Researcher: The target is the S1 motif domain of translation initiation factor 2 subunit alpha from Archaeoglobus fulgidus.

Target sequence: GEIVIGTVKRVLDFGAFVSLDEYEGREGMVHISEVASGWIKDIREHVKKGQKVICKVLDVNPKRGHIDLSIK

Starting minibinder: NRYLRKISKNINSIIENIKEAEEEGESEEDILTLKLGLKAALLYLKLAKQGSFETAAEIVMEKIKGQSKVARMFRQMVKAVLQ

In silico complex, binder last:
Amino acid sequence: GEIVIGTVKRVLDFGAFVSLDEYEGREGMVHISEVASGWIKDIREHVKKGQKVICKVLDVNPKRGHIDLSIK
Amino acid sequence: NRYLRKISKNINSIIENIKEAEEEGESEEDILTLKLGLKAALLYLKLAKQGSFETAAEIVMEKIKGQSKVARMFRQMVKAVLQ
């Protein structure tokens, strides 16, 4: 559940990589299912590289440091 | 097959991202991660055509398990394909 500020680094059809502004060097991923409620035809209509986003942390893998995010 | 089309579409997205990353002069590490992700996705497509998507994903994940960024990207692609 933590709320963090991120910057969209890369946009793929299946998700977006987001750098965490508050945690230098940390990166999370927003899966396409977590970009918006409802069906999404094109992820690029919802997120753009360089965009600041407010994300909710869904999961953190402590061993690998993988961070799963949701944009709300 | 609709799943094979989804895999191919996601592969094209990775290819486009590699081209953009190279044009923008992004880090060699980020570009390498994308290229290894492409290689994993291509292997997944090949194996899925020959057998089950589950078996294909397991084989690819085993080959890339030591490359955590590549494994994360691949797993997220598979999740999107199966959705």

Modeller: All structures and binding effects discussed here are computed predictions, with no measurements behind them.

Researcher: The first step takes binder Arg72 to Pro. In helix 4, the arginine lies against target Met29 and His66. What happens?

Modeller: The replacement is predicted to diminish binding greatly, and the binder cannot be placed reliably. Proline lacks a backbone amide hydrogen and probably distorts the helix. The starting design stays as the reference, the best so far, on which each step builds.

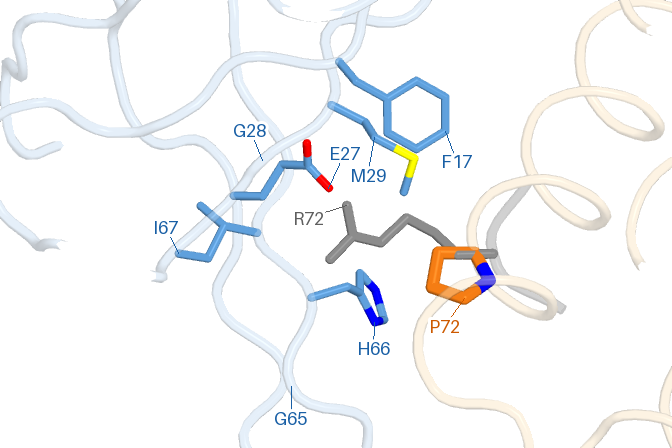
Binder Arg72 to Pro, old side chain gray and new orange, with target residues including Met29 and His66 in blue. Here and below, any dashes link polar atoms that lie close in one sampled model; the description keeps to bonds found in a majority of the models.

Researcher: What about binder Glu20 to Gln? This helix 1 glutamate only grazes target Arg44.

Modeller: That gives a predicted loss, with an uncertain binding pose. Glutamine keeps the shape but drops the negative charge, so attraction to the target's basic residues may matter more than that faint contact suggests.

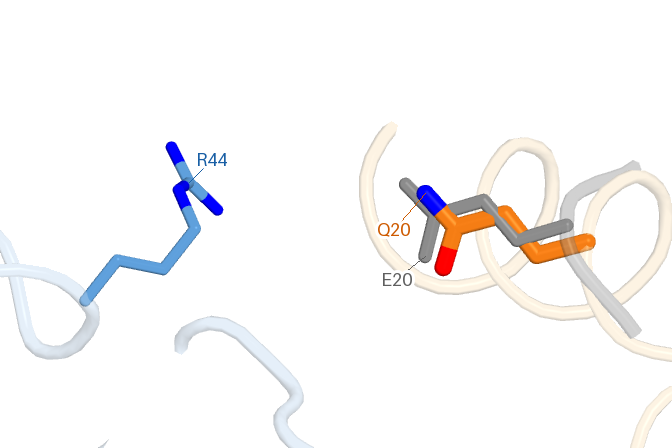
Binder Glu20 to Gln, near target Arg44.

Researcher: And binder Glu20 to Ser, starting from the same marginal contact with target Arg44?

Modeller: The predicted loss is large, and again no dependable pose emerges. Serine also removes the charge, and its shorter reach and weaker preference for helices could add to the cost.

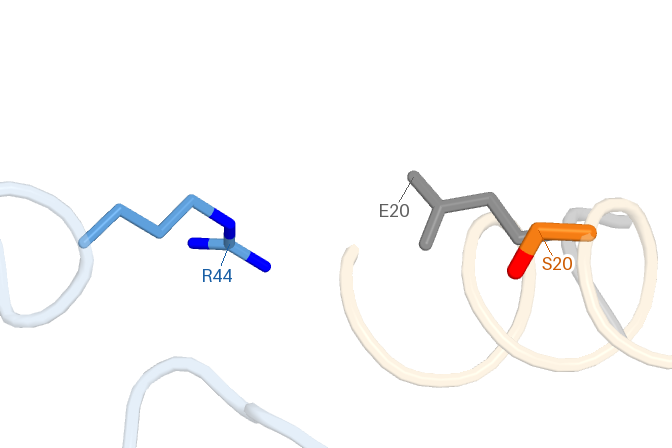
Binder Glu20 to Ser, near target Arg44.

Researcher: In the loop after helix 1, binder Glu26 forms salt bridges with target Arg10 and Lys49. How does Glu26 to Gln fare?

Modeller: Binding is predicted to diminish sharply, leaving the arrangement of the complex unclear. A neutral amide can make hydrogen bonds but not salt bridges, so this basic pair probably needs an acidic partner.

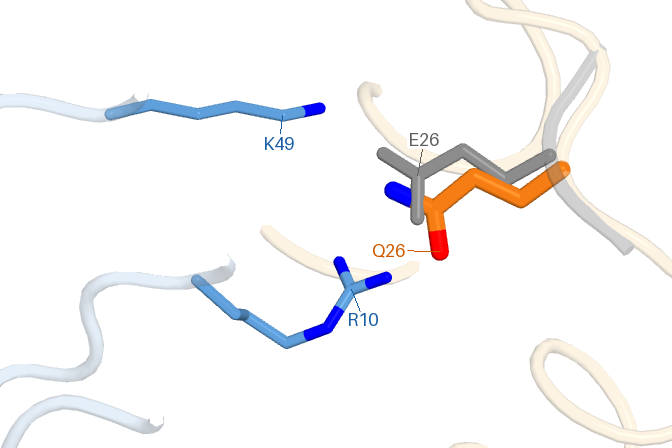
Binder Glu26 to Gln, overlaid on the reference pose, with target Arg10 and Lys49.

Researcher: Binder Leu34, in helix 2, rests against target Arg10. What does Leu34 to Lys do?

Modeller: It brings a large predicted loss, with no trustworthy pose to inspect. Leucine can cover the hydrocarbon stretch of an arginine, whereas lysine brings a positive charge that probably repels it.

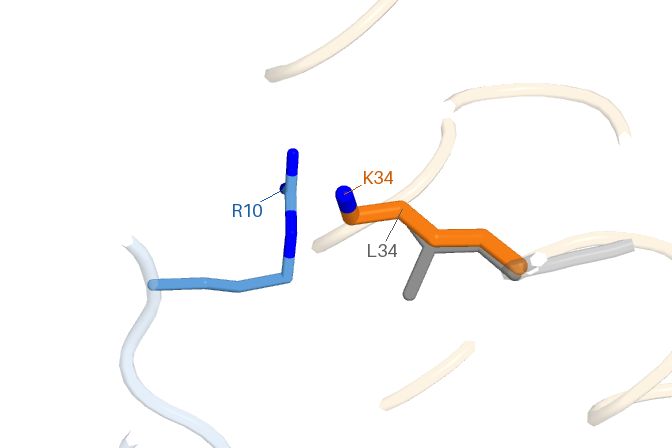
Binder Leu34 to Lys, overlaid on the reference pose, with target Arg10.

Researcher: Back at the helix 4 arginine touching target Met29 and His66, what comes of binder Arg72 to Leu?

Modeller: It is predicted to boost binding greatly, and this variant becomes the reference. Leucine keeps both contacts and adds target Gly28. A compact, nonpolar, helix-friendly side chain plausibly fits these strands better than a long, charged one. Across the interface, target Arg10 gains a hydrogen bond from binder Asn17 and salt bridges with binder Glu20 and Glu24, so the whole binder may settle better.

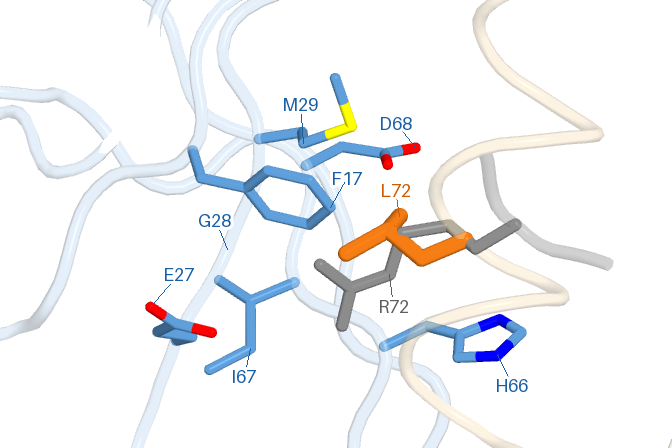
Binder Arg72 to Leu, among target residues including Gly28, Met29 and His66.

Researcher: With Leu72 in place, the next step is binder Met73 to Trp. This helix 4 methionine nestles against target Leu12, Phe14 and Phe17.

Modeller: A large predicted loss follows. Tryptophan keeps target Leu12 and Phe17 but trades Phe14 for Arg10. Binder Glu20 loses its salt bridges to target Arg10 and Arg44, and binder Glu24 loses its bridge to Arg10. The rigid ring seems too bulky for a patch that flexible methionine can follow.

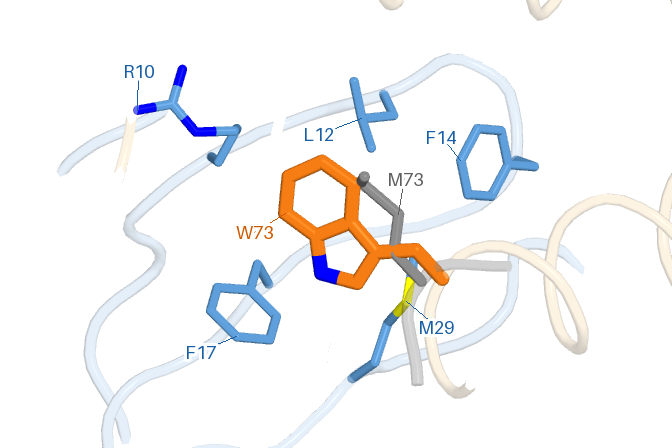
Binder Met73 to Trp, with target Arg10, Leu12, Phe14, Phe17 and Met29.

Researcher: Further along helix 4, binder Lys79 leans on target His31. What about Lys79 to Arg?

Modeller: Predicted binding is essentially unchanged, so the reference keeps lysine. Arginine makes the same contact, suggesting that either long, basic side chain serves. The salt bridge from binder Glu20 to target Arg44 disappears at no evident cost.

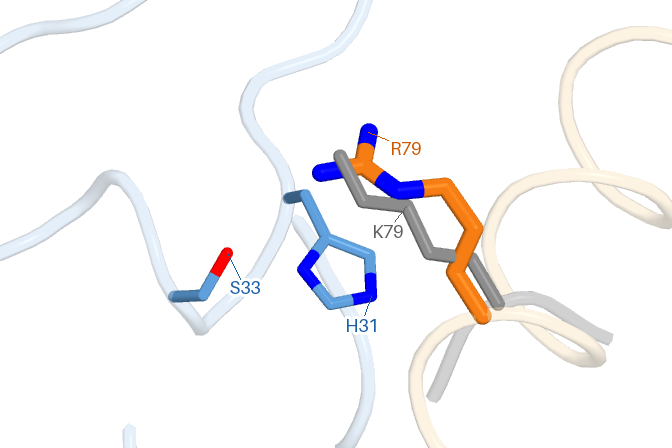
Binder Lys79 to Arg, beside target His31 and Ser33.

Researcher: Binder Ser13, in helix 1, touches target Asp13 and hydrogen bonds to its backbone. How does Ser13 to Thr compare?

Modeller: It is predicted to diminish binding substantially. Threonine still touches target Asp13, but the backbone hydrogen bond goes, as does binder Lys9's salt bridge to that aspartate. The added methyl group may keep the hydroxyl from pointing toward the target loop.

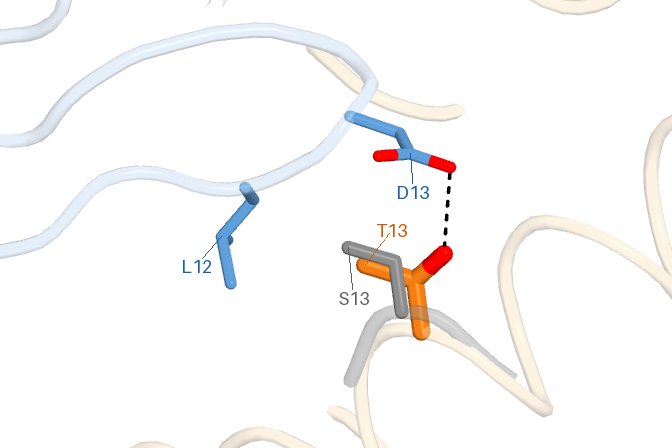
Binder Ser13 to Thr, beside target Leu12 and Asp13.

Researcher: What about binder Ile64 to Tyr? The isoleucine sits in helix 3, without any persistent target contact.

Modeller: Modelled binding stays about level, and the reference stands. Tyrosine finds no lasting partner on the target either, which probably explains why its larger ring matters so little.

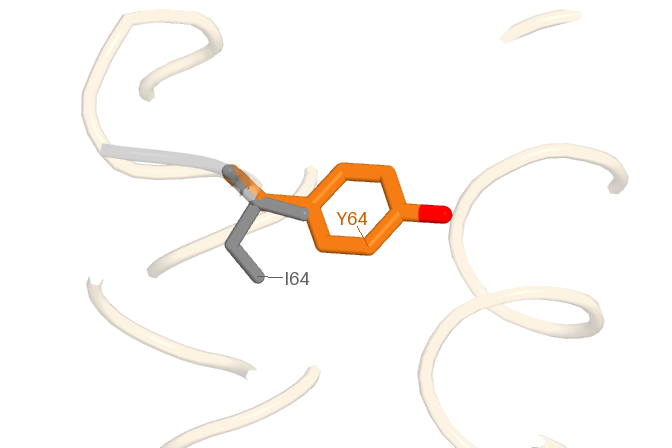
Binder Ile64 to Tyr, with no target residue close enough to show.

Researcher: In the current reference, binder Glu20 forms salt bridges with target Arg10 and Arg44. What follows from Glu20 to Arg?

Modeller: The result is a predicted loss. The new arginine has no stable target contact, and binder Glu24 also loses its bridge to target Arg10. Together with the glutamine and serine variants, this points to a preference for negative charge here.

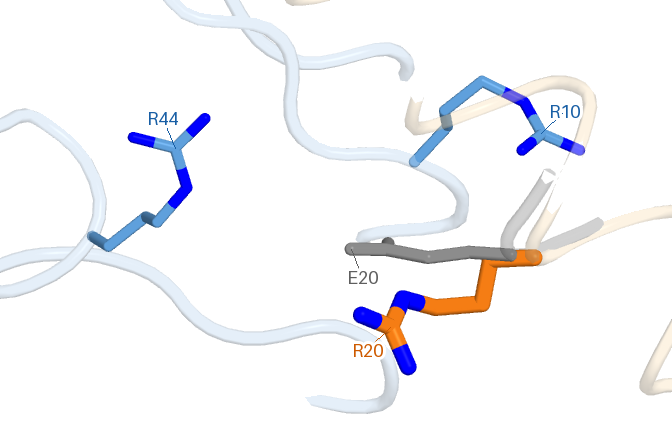
Binder Glu20 to Arg, with target Arg10 and Arg44.

Researcher: Binder Ala71, in helix 4, just brushes target His66. What is the effect of Ala71 to Phe?

Modeller: There is no appreciable predicted change, so alanine stays. The ring reaches target Arg64, and binder Gln76 gains a hydrogen bond to the backbone of target His31. These added contacts do not explain the flat result.

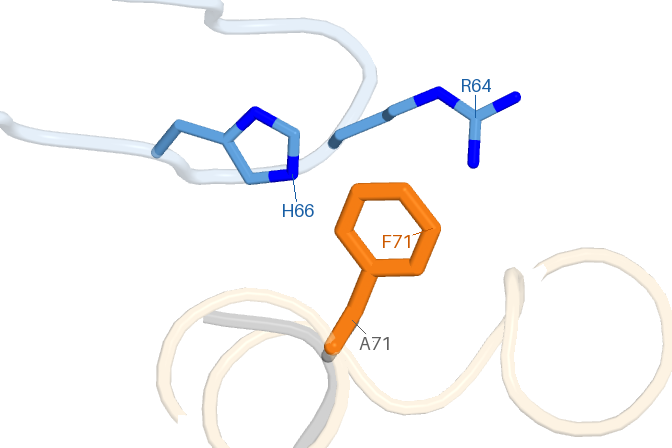
Binder Ala71 to Phe, near target Arg64 and His66.

Researcher: Returning to the helix 2 leucine against target Arg10, how does binder Leu34 to Tyr do?

Modeller: Binding is predicted to diminish greatly. Tyrosine retains target Arg10 and reaches Phe17, while binder Glu20 loses its bridge to target Arg44. That bridge also vanishes harmlessly with Lys79 to Arg, so the contacts leave this result unexplained. Given the lysine variant too, the site may prefer a moderately sized aliphatic residue.

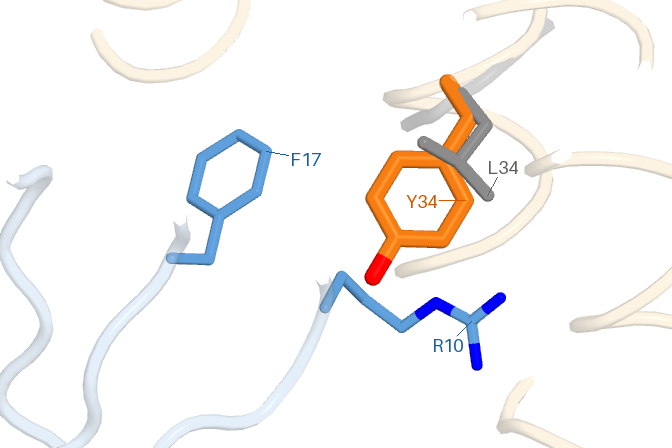
Binder Leu34 to Tyr, with target Arg10 and Phe17.

Researcher: Binder Gln76, in helix 4, contacts target Phe14, Met29 and His31. It hydrogen bonds to target Asp68 and, through its own backbone, to His31. What about Gln76 to Arg?

Modeller: The predicted loss is large, and the binder's placement becomes uncertain. Although arginine could in principle pair with target Asp68, it may be too long for this closely surrounded position.

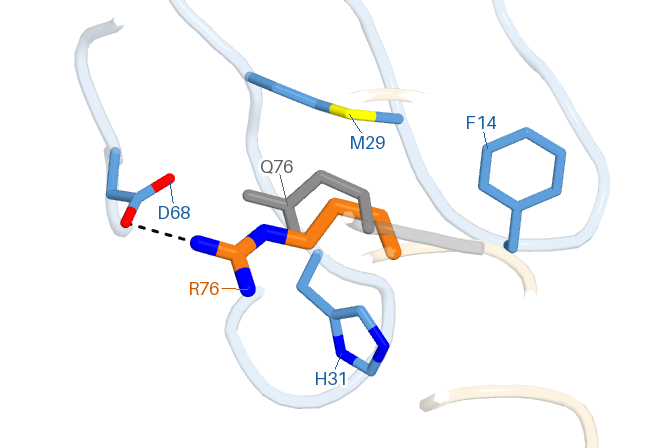
Binder Gln76 to Arg, with target Phe14, Met29, His31 and Asp68.

Researcher: And binder Gln76 to His, starting from those same contacts?

Modeller: That is predicted to boost binding, and His76 joins Leu72 in the reference. Histidine preserves the contacts with target Phe14, Met29 and His31, along with the backbone bond to His31. It exchanges the hydrogen bond to target Asp68 for one to the backbone of Met29. Its compact ring plausibly fills the space while holding a polar group toward the strand.

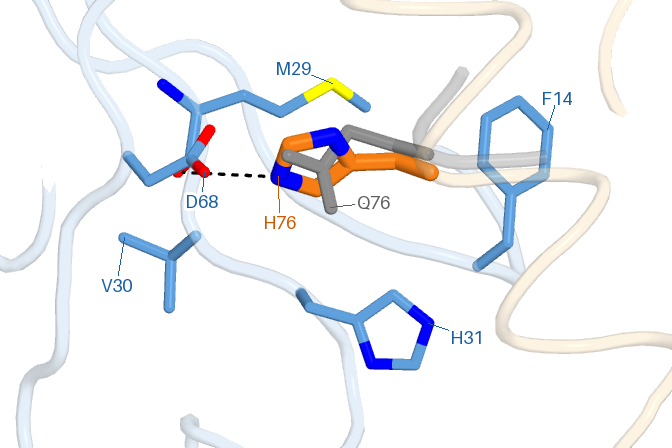
Binder Gln76 to His, with target Phe14, Met29, Val30, His31 and Asp68.

Researcher: What happens with binder Glu26 to Pro, at the loop position that bridges to target Arg10 and Lys49?

Modeller: It produces a large predicted loss. Proline makes neither salt bridge and only skims target Arg10. Binder Ser13 also loses a hydrogen bond to target Asp13, and binder Glu20 its bridge to Arg10. As with glutamine, the missing charge is a likely cause, and a stiffer loop may also shift helix 1.

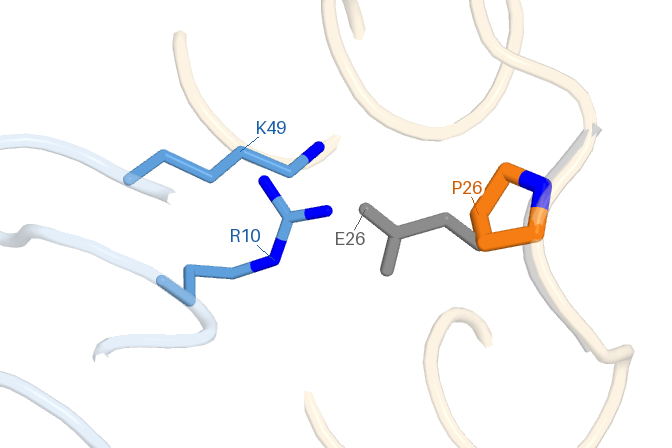
Binder Glu26 to Pro, with target Arg10 and Lys49.

Researcher: The next step combines binder Asn10 to Tyr, Glu26 to Asp and Phe53 to Pro. Asn10, in helix 1, touches target Phe14; Glu26 pairs with target Arg10 and Lys49; and Phe53, in helix 3, has no regular target partner. How does the combination fare?

Modeller: It gives a predicted gain and becomes the reference. Tyr10 spans target Asp13 and Phe14, Asp26 keeps both salt bridges, and Pro53 remains without a steady contact. Binder Lys9 now rests against target Asp13 instead of forming a salt bridge. Broader coverage of the target loop by tyrosine might help, but no replacement is isolated, so none can take the credit.

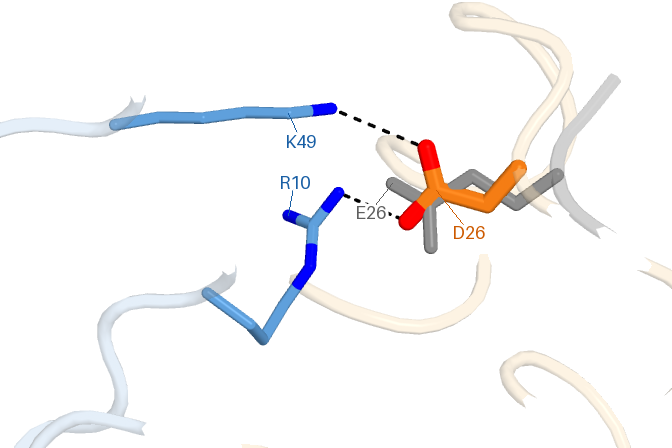
Binder Glu26 to Asp, with target Arg10 and Lys49.

Researcher: Which design ranks best overall?

Modeller: This last reference, carrying Tyr10, Asp26, Pro53, Leu72 and His76. It shows a large predicted gain over the start, and its interface is modelled with confidence.

Its sequence: NRYLRKISKYINSIIENIKEAEEEGDSEEDILTLKLGLKAALLYLKLAKQGSPETAAEIVMEKIKGQSKVALMFRHMVKAVLQ

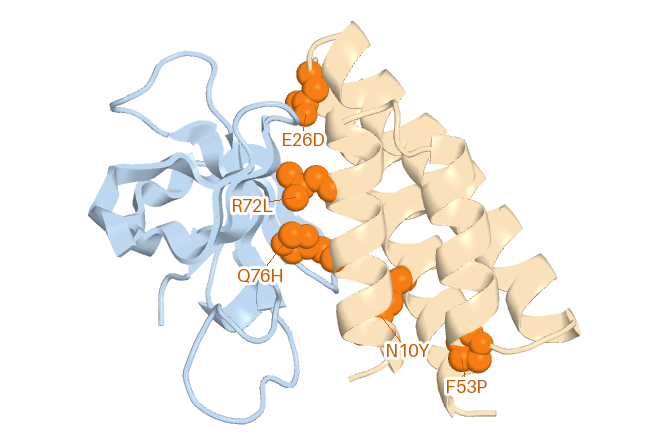
The whole final complex, target pale blue and binder pale orange, with side chains that differ from the start as orange spheres.

Researcher: What does this target want from a binder?

Modeller: The predictions favor a closely fitting helix 4 over target Leu12, Phe14, Phe17, Met29, His31 and His66. On the binder, that means nonpolar leucine at 72, flexible methionine at 73 and a compact hydrogen-bonding residue, preferably histidine, at 76. Binder Tyr10, Ile14, Met77 and Ala80 also surround target Phe14, while a small serine at 13 reaches the backbone of target Asp13.

They also favor acidic binder residues facing target Arg10 and Lys49: glutamate at 20 and either glutamate or aspartate at 26, supported by Glu24, with Leu34 alongside the arginine.

The choices to avoid, by these predictions, are removing the negative charge at 20 or 26, proline at 72, lysine or tyrosine at 34, and extra bulk in the form of Thr13, Trp73 or Arg76. Binder positions 64, 71 and 79 tolerate the replacements tried, with no predicted gain.